The target was the Ecm29 N-terminal domain-containing protein, a proteasome component from Bilateria, possibly represented here by a single domain: MAAAFAAAAQDELNQLERVFLRLGHAETDEQLQSIISKFLPPVLLKLSSAQEGVRKKVMELLVHLNKRIKSRPKIQLPVETLLVQYQDPAAVSFVTNFTIIYIKMGYPRLPLDKQCELAPSLLTAMEGKPQPQQDR

The starting binder was a nanobody (VHH) of 112 residues: EVQLVESGGGLVQAGGSLRLSCVASGIDVSDHTLAWYRQPPGNERDWVATIIDGRTDYADSVKGRFTVSRDNAKNTLYLQMNSLEPEDTATYYCWDFQNPIWGQGTLVTVSS

Here is the predicted structure of the unmutated complex.
Amino acid sequence: MAAAFAAAAQDELNQLERVFLRLGHAETDEQLQSIISKFLPPVLLKLSSAQEGVRKKVMELLVHLNKRIKSRPKIQLPVETLLVQYQDPAAVSFVTNFTIIYIKMGYPRLPLDKQCELAPSLLTAMEGKPQPQQDR
Amino acid sequence: EVQLVESGGGLVQAGGSLRLSCVASGIDVSDHTLAWYRQPPGNERDWVATIIDGRTDYADSVKGRFTVSRDNAKNTLYLQMNSLEPEDTATYYCWDFQNPIWGQGTLVTVSS
Repeated sequence: MAAAFAAAAQDELNQLERVFLRLGHAETDEQLQSIISKFLPPVLLKLSSAQEGVRKKVMELLVHLNKRIKSRPKIQLPVETLLVQYQDPAAVSFVTNFTIIYIKMGYPRLPLDKQCELAPSLLTAMEGKPQPQQDR
Repeated sequence: EVQLVESGGGLVQAGGSLRLSCVASGIDVSDHTLAWYRQPPGNERDWVATIIDGRTDYADSVKGRFTVSRDNAKNTLYLQMNSLEPEDTATYYCWDFQNPIWGQGTLVTVSS
């Protein structure tokens, strides 16, 4: 049992390290957007890992990721996928609390037709955690 | 403008205690996901603790010794550090995941 947990934790750490390396080599908005769209949702789910080393690596990755997202305002985030993940009734509070951060970062970047389409889901996601009004 | 200003660091003997403060302006700490990180001399920043909506998580190296909390009326994040060890020597930073800017930090030196 302990050996199986250690092996699973090492596999998760290796996956996270590969995401770190991809981020370090992403030079264009297109490259960065591809990495974020593919890896941000599963990285956030690892915040529920029983292995502290995995959670620690996620926390370090998110620092770098958030700085890259802020420096590149045209990057699209996977808002629709993140809304589905946020609304999962089995989701752990750490995962949902971090997920909403990226939903809020990404929503204003969406095309207006997508903003209108997703507005009801976004309002539901913000229920119970009010923010200063930004739009609908 | 958003600012996070750390304070409360200093020189302390092993086994001692310190409380660090992080005073926020331009945000409401009750609405943000906040964390403490530390940077030991000559090393990269390490995650220490996170507080999300009243829930907390800690690095194994500080669990049971450090407590993160906040005072919403003072818009301040705290890190209570007990049973300090020389390995806790570092510059400590608070971090807001919604506003990813580092401040200057506050230095904690733990002597043996």

The site was largely helical. Target residues M59, V63, F94, F98, I100 and I101 offered hydrophobic surface, alongside the polar S93, N66 and N97, the acidic E52, and the basic R55, K56, K67 and K70. The nanobody met it with CDR2, CDR3, T33 of CDR1 and several framework residues. Both chains are numbered sequentially, without an antibody numbering scheme, and all mutations were in the binder. Each trial was compared with the parent sequence, meaning the best design up to that point. The structures and effects reported here were computed with a structural model and remain unverified by experiment.

Trial 1 introduced S30K/D53R/R55D. S30 in CDR1 had no lasting target contact. In CDR2, D53 grazed target N97, while binder R55 hydrogen-bonded to target S93 and lay against S93 and F94. Predicted affinity rose, and the triple mutant became the parent sequence. The new R53 packed against target N97, and D55 hydrogen-bonded to both S93 and N97 while still touching F94. K30 stayed free, and binder I52 lost contact with target F98. A short carboxylate may suit the neighbouring hydroxyl and amide donors, although no single mutation could be credited.

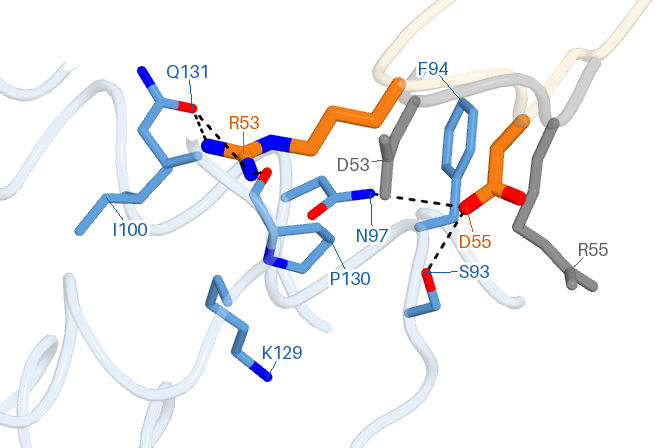
R55D and D53R near target S93, F94 and N97, with old side chains in gray, new ones in orange and target residues in blue. Throughout, dashed lines are the polar contacts of just the one model drawn; a bond that most other predictions lack is treated as absent in the text.

Trial 2 tested D31L, at a CDR1 position with no persistent target contact. Predicted binding was essentially unchanged, and the parent sequence was retained. The leucine also found no partner, which probably explained why exchanging a charge for a hydrophobic group mattered so little.

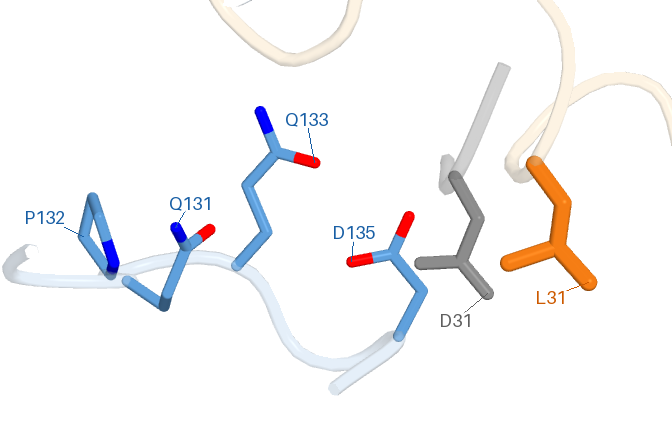
D31L with target Q131, P132, Q133 and D135.

In trial 3, D28E lengthened another CDR1 aspartate that lay outside the interface. The mutation was expected neither to help nor to hurt, and it was not kept. Glutamate preserved the charge, and its extra methylene brought no stable contact.

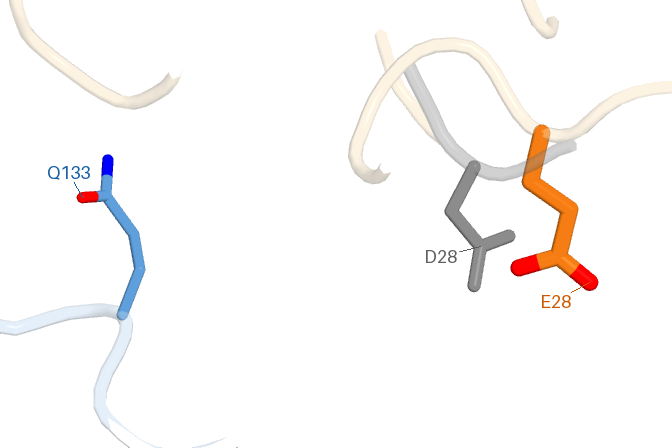
D28E with target Q133.

Trial 4 made I101W in CDR3, where the binder's isoleucine only brushed target K70. Predicted affinity stayed about level, so the isoleucine remained. The tryptophan formed no lasting contact, suggesting that this peripheral position offered a large ring little to pack against.

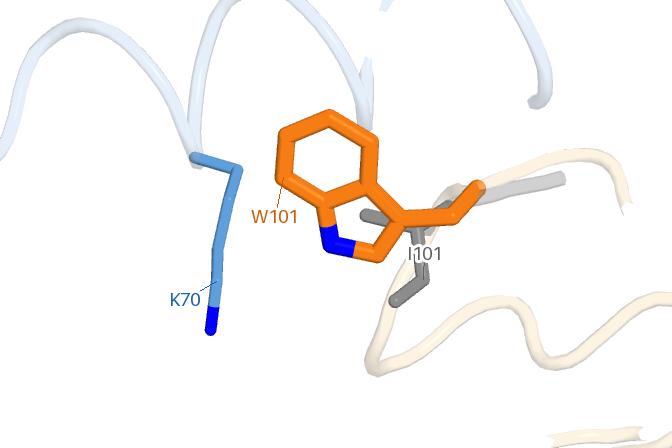
Binder I101W with target K70.

Trial 5 returned to the unengaged CDR1 aspartate with D28L. There was no appreciable change in predicted binding, and the parent sequence stood. Like aspartate and glutamate, leucine made no steady contact, so the site appeared indifferent to charge here.

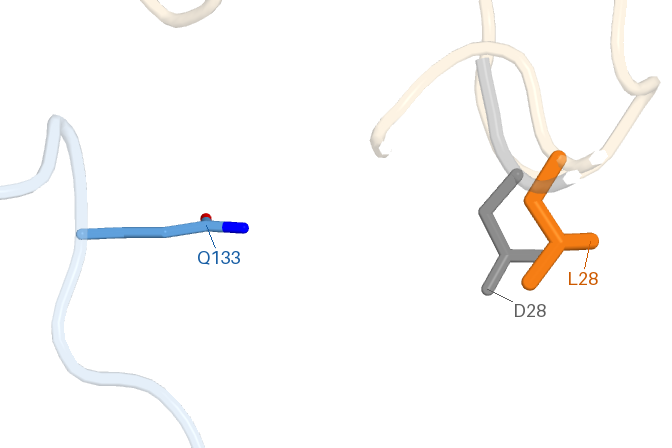
D28L with target Q133.

Trial 6 combined T50M/D55V/F97E. T50 in CDR2 rested on target M59, F94 and F98, and D55 hydrogen-bonded to target S93 and N97. F97 in CDR3 packed against target L62, V63 and F98, with a backbone hydrogen bond to N66. The combination was predicted to destabilize the complex severely and was discarded. The model could not place the binder reliably, so new contacts could not be assigned. A carboxylate in hydrophobic surroundings, crowding by methionine and the loss of the aspartate's hydrogen bonds were all plausible causes.

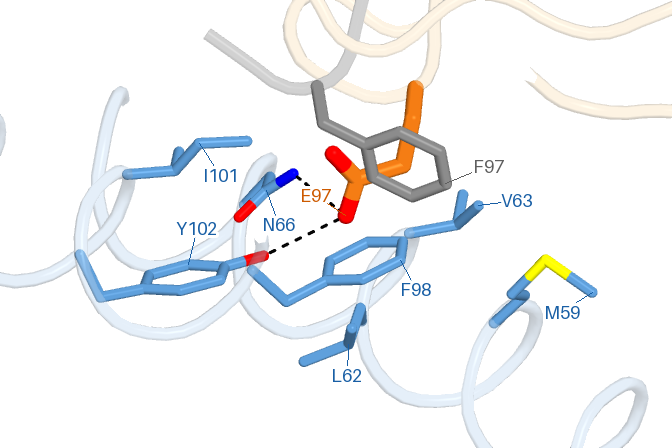
F97E with target M59, L62, V63, N66 and F98.

Trial 7 made F97V alone, replacing the ring that lay against target L62, V63 and F98. Predicted binding was weaker, and the phenylalanine was kept. Valine preserved the backbone hydrogen bond to target N66 and touched F98 and I101, but no longer reached L62 or V63. Binder T50 also lost target M59, and binder W95 and P100 lost K67, although binder Y58 gained a backbone hydrogen bond to target R55. Hydrophobicity alone seemed insufficient, and the patch probably needed a side chain large enough to span it.

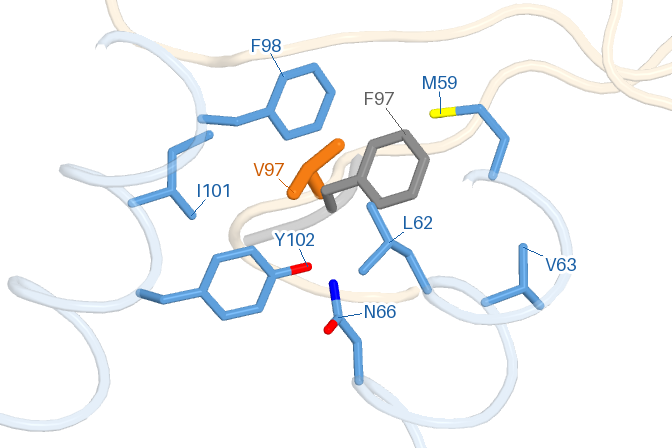
F97V with target L62, V63, N66, F98 and I101.

Trial 8 introduced D31M/T33R/D57N. In CDR1, D31 was free and T33 sat against target F98 and I101. D57 in CDR2 formed a salt bridge with target R55 and touched F94. Predicted affinity fell sharply, and the mutations were dropped. No dependable binding geometry emerged. Since position 31 had tolerated leucine, the likelier causes were a long, charged arginine on hydrophobic surface and a neutral amide in place of the salt bridge.

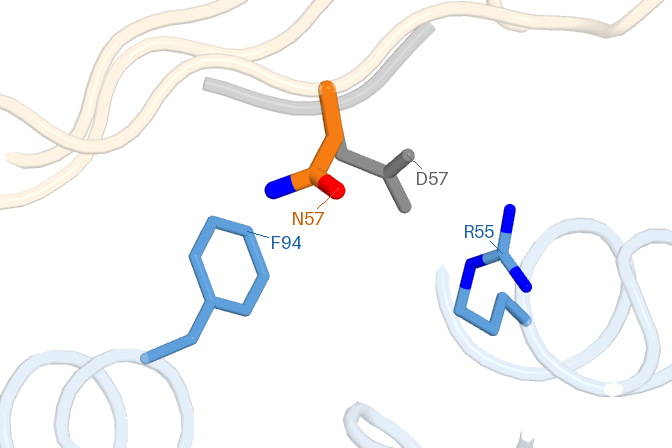
D57N with target R55 and F94, the variant superimposed on the earlier design's pose.

Trial 9 tested D55H/W95D/I101Q. D55 hydrogen-bonded to target S93 and N97, W95 in CDR3 lay on target V63 and K67, and binder I101 skimmed K70. The set was expected to hurt considerably and was not adopted. H55 touched S93 without forming the hydrogen bonds, and neither D95 nor Q101 held a contact. Binder T33, Y37 and T50 lost interactions, while I52, R53 and F97 gained some. The missing hydrogen bonds, or a charge placed near target V63, may have been responsible.

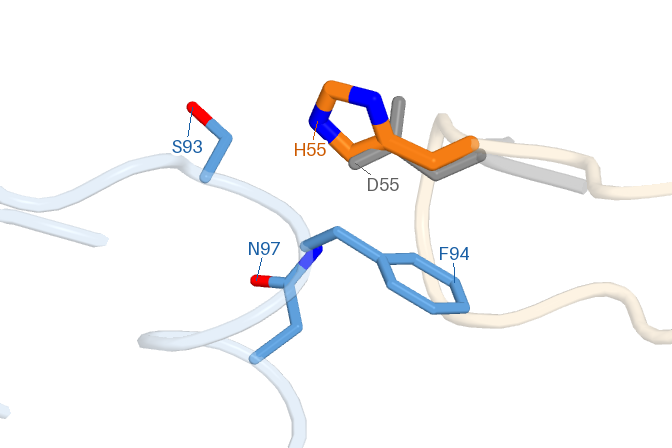
D55H with target S93, F94 and N97.

In trial 10, P100I replaced a CDR3 proline that rested on target N66, K67 and K70. Predicted affinity was about the same, and the proline stayed. Isoleucine covered the same residues. Binder I52 and F97 gained hydrophobic contacts while T33 and Y37 lost contacts, and these changes may have offset one another. The proline ring itself did not appear essential.

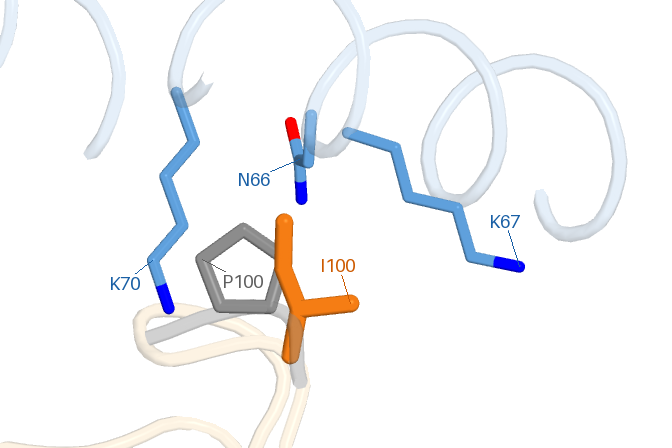
P100I with target N66, K67 and K70.

Trial 11 made T50A, shortening the CDR2 threonine that sat among target M59, F94 and F98. The mutation was predicted to destabilize the complex and was rejected. Alanine retained only F94. Binder D46 gained contact with target K56, and Y58 a backbone hydrogen bond to target R55, but these apparently did not compensate. The branched threonine probably filled space that a methyl group left empty.

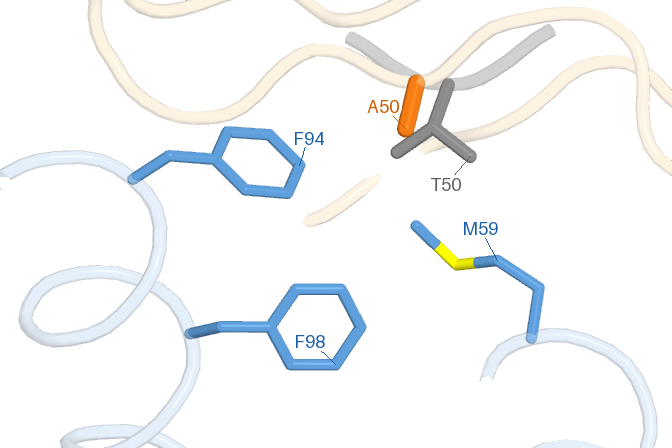
T50A with target M59, F94 and F98.

Trial 12 tested W95V, replacing the CDR3 tryptophan that lay on target V63 and K67. Predicted binding was stronger, and this variant became the parent sequence. Valine itself made no steady contact, but the binder shifted on the target. Binder W47 gained contact with target E52, I52 regained F98, and R53 formed a hydrogen bond to N97. Meanwhile, binder T33 lost target I101, and Y37 lost both V63 and its hydrogen bond to the M59 backbone. The bulky indole may have kept the binder from a better seating. Aspartate here had been part of an unfavorable combination, so the benefit could not be assumed for every smaller residue.

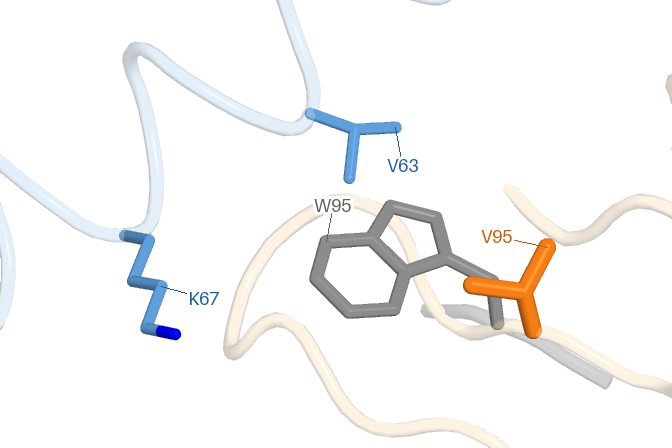
W95V with target V63 and K67.

Trial 13 introduced I52R/T56V/Y58D in CDR2. I52 packed against target F94, N97, F98 and I101, whereas T56 and Y58 made only glancing contact with target F94 and R55, respectively. Predicted affinity dropped steeply, and the parent sequence was retained. R52 touched target N97 and I100 and brought its positive charge close to K104, while V56 and D58 were unengaged. Binder R53 lost N97, and D55 lost a hydrogen bond to the F94 backbone. Lost aromatic packing and charge repulsion at position 52 offered the simplest explanation, though that mutation was not isolated.

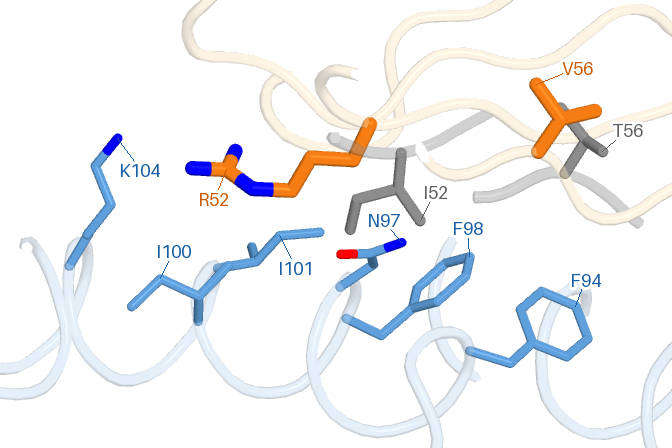
I52R and T56V with target F94, N97, F98, I100, I101 and K104.

Trial 14 combined T50G/D57E/N99R. T50 touched target M59 and F94, D57 was paired with target R55, and N99 in CDR3 hydrogen-bonded to target K70. Predicted binding was much weaker, and none of the mutations was kept. The binder moved, with W47 leaving target E52 and K56 and R53 reaching Y86 and I100. G50 made no lasting contact, E57 touched F94 but lacked the salt bridge despite its charge, and R99 sat near the similarly charged K70. Any of these could have contributed.

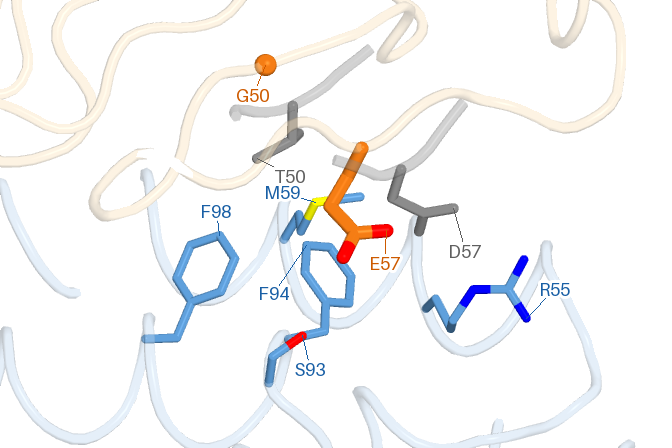
D57E and T50G with target R55, M59, F94 and F98.

In trial 15, the mutations were T56I/Y58E/Q98K. T56 and Y58 lightly touched target F94 and R55, and Q98 in CDR3 rested on target I101. Together they were predicted to destabilize the complex greatly, and they were set aside. I56 had no stable contact, E58 only grazed target R55, and K98 left I101 to brush N66 and M105. The lost packing may have mattered, but these small contact changes did not explain the size of the effect.

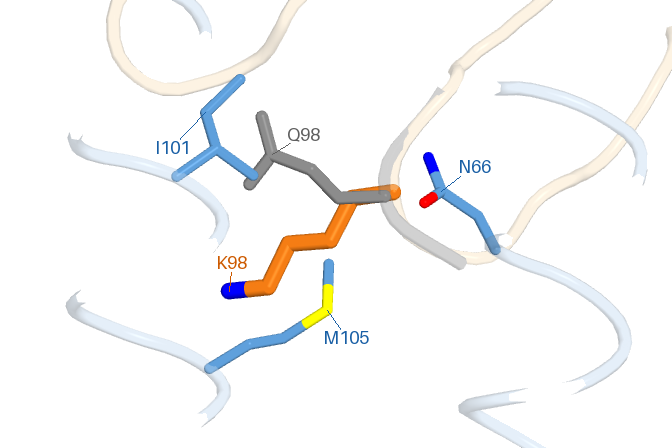
Q98K with target N66, I101 and M105.

Trial 16 made K30S/R53D/D55R, restoring the starting residues in the presence of V95. K30 was free, R53 hydrogen-bonded to target N97, and D55 bonded to target S93, N97 and the F94 backbone. The reversal was expected to hurt substantially and was not carried forward. D53 scarcely reached N97, binder R55 engaged only S93, and S30 touched nothing steadily. This agreed with trial 1 and pointed to the CDR2 hydrogen-bond network, without separating the roles of the individual mutations.

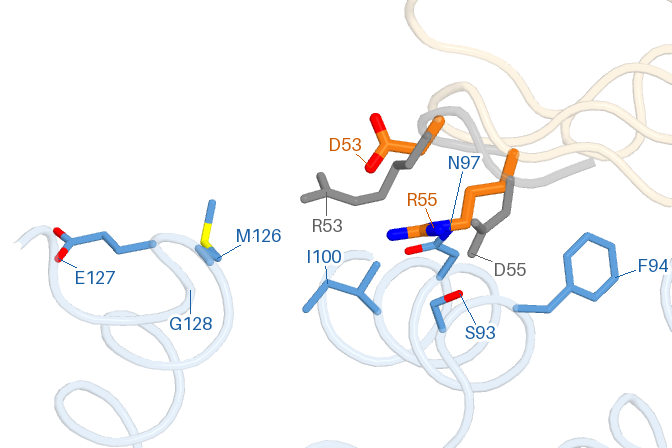
D55R and R53D with target S93, F94 and N97.

Trial 17 tested D57S, at the aspartate that formed a salt bridge with target R55 and lay against F94. Predicted affinity fell markedly, so the aspartate was retained. The model found no reliable placement for the binder. As the only mutation, the short, neutral serine implicated position 57 directly, probably through loss of the ion pair. The earlier combinations containing asparagine or glutamate were consistent with a need for both the charge and the length of aspartate.

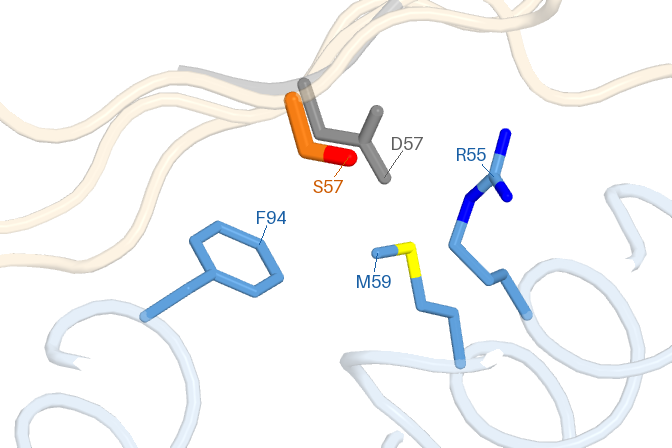
D57S with target R55, M59 and F94.

Trial 18 made H32R, at a CDR1 histidine with no persistent target contact. Predicted binding weakened, and the parent sequence stood. Arginine made no steady contact either, yet binder W47 lost target E52 and M59 and R53 lost its hydrogen bond to N97, while F97 gained target L62. The effect was presumably indirect, perhaps through loop shape, but the contacts did not establish a cause.

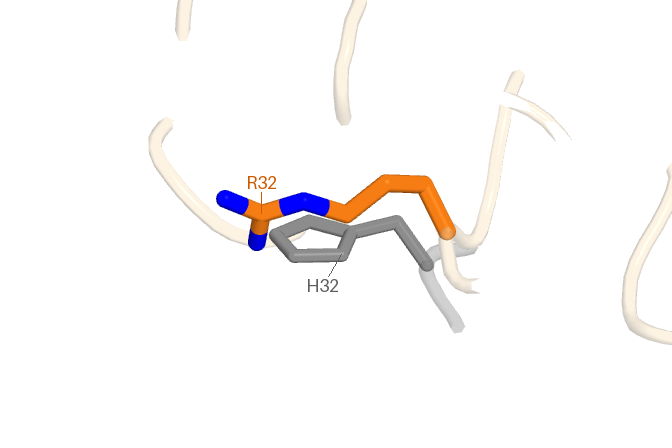
Close-up of H32R, with no target residue near enough to be drawn.

The best design overall came from trial 12 and carried S30K/D53R/R55D/W95V. Its interface was modelled with confidence, and its predicted binding was far stronger than that of the starting nanobody.

Its sequence was: EVQLVESGGGLVQAGGSLRLSCVASGIDVKDHTLAWYRQPPGNERDWVATIIRGDTDYADSVKGRFTVSRDNAKNTLYLQMNSLEPEDTATYYCVDFQNPIWGQGTLVTVSS

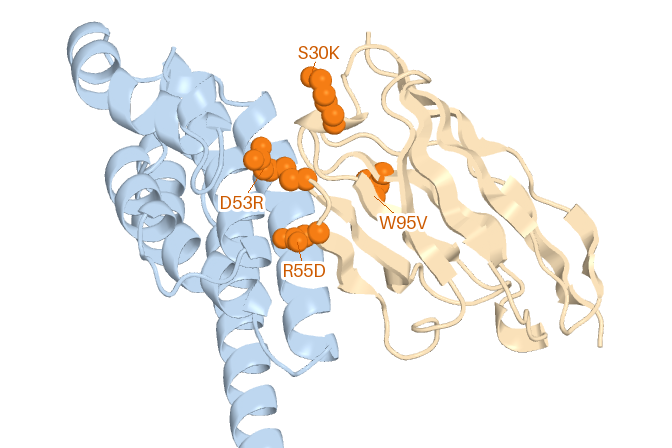
The final complex, with the target in pale blue, the binder in pale orange and the side chains that differ from the start as orange spheres.

Overall, the predictions favored close packing on the hydrophobic surface formed by target M59, V63, F94, F98 and I101, held by specific polar contacts. Single mutations supported a large aromatic at binder position 97, threonine over alanine at 50, valine over tryptophan at 95, and aspartate at 57 opposite target R55. Combined mutations supported arginine at binder 53 with aspartate at 55, hydrogen-bonding around target S93 and N97, and more tentatively a hydrophobic residue at 52. The final model also placed framework W47 on target E52, K56 and M59 and paired D46 with K56, although neither binder position was varied.

The predictions disfavored shrinking binder residues 50 or 97, removing the charge at 57 and placing arginine at 32. With less certainty, they argued against charged side chains on the hydrophobic patch, at binder 33, 52 or 97, and against positive charge beside target K70 or K104. Binder positions 28, 31, 100 and 101 tolerated the single substitutions tried but offered no predicted gain.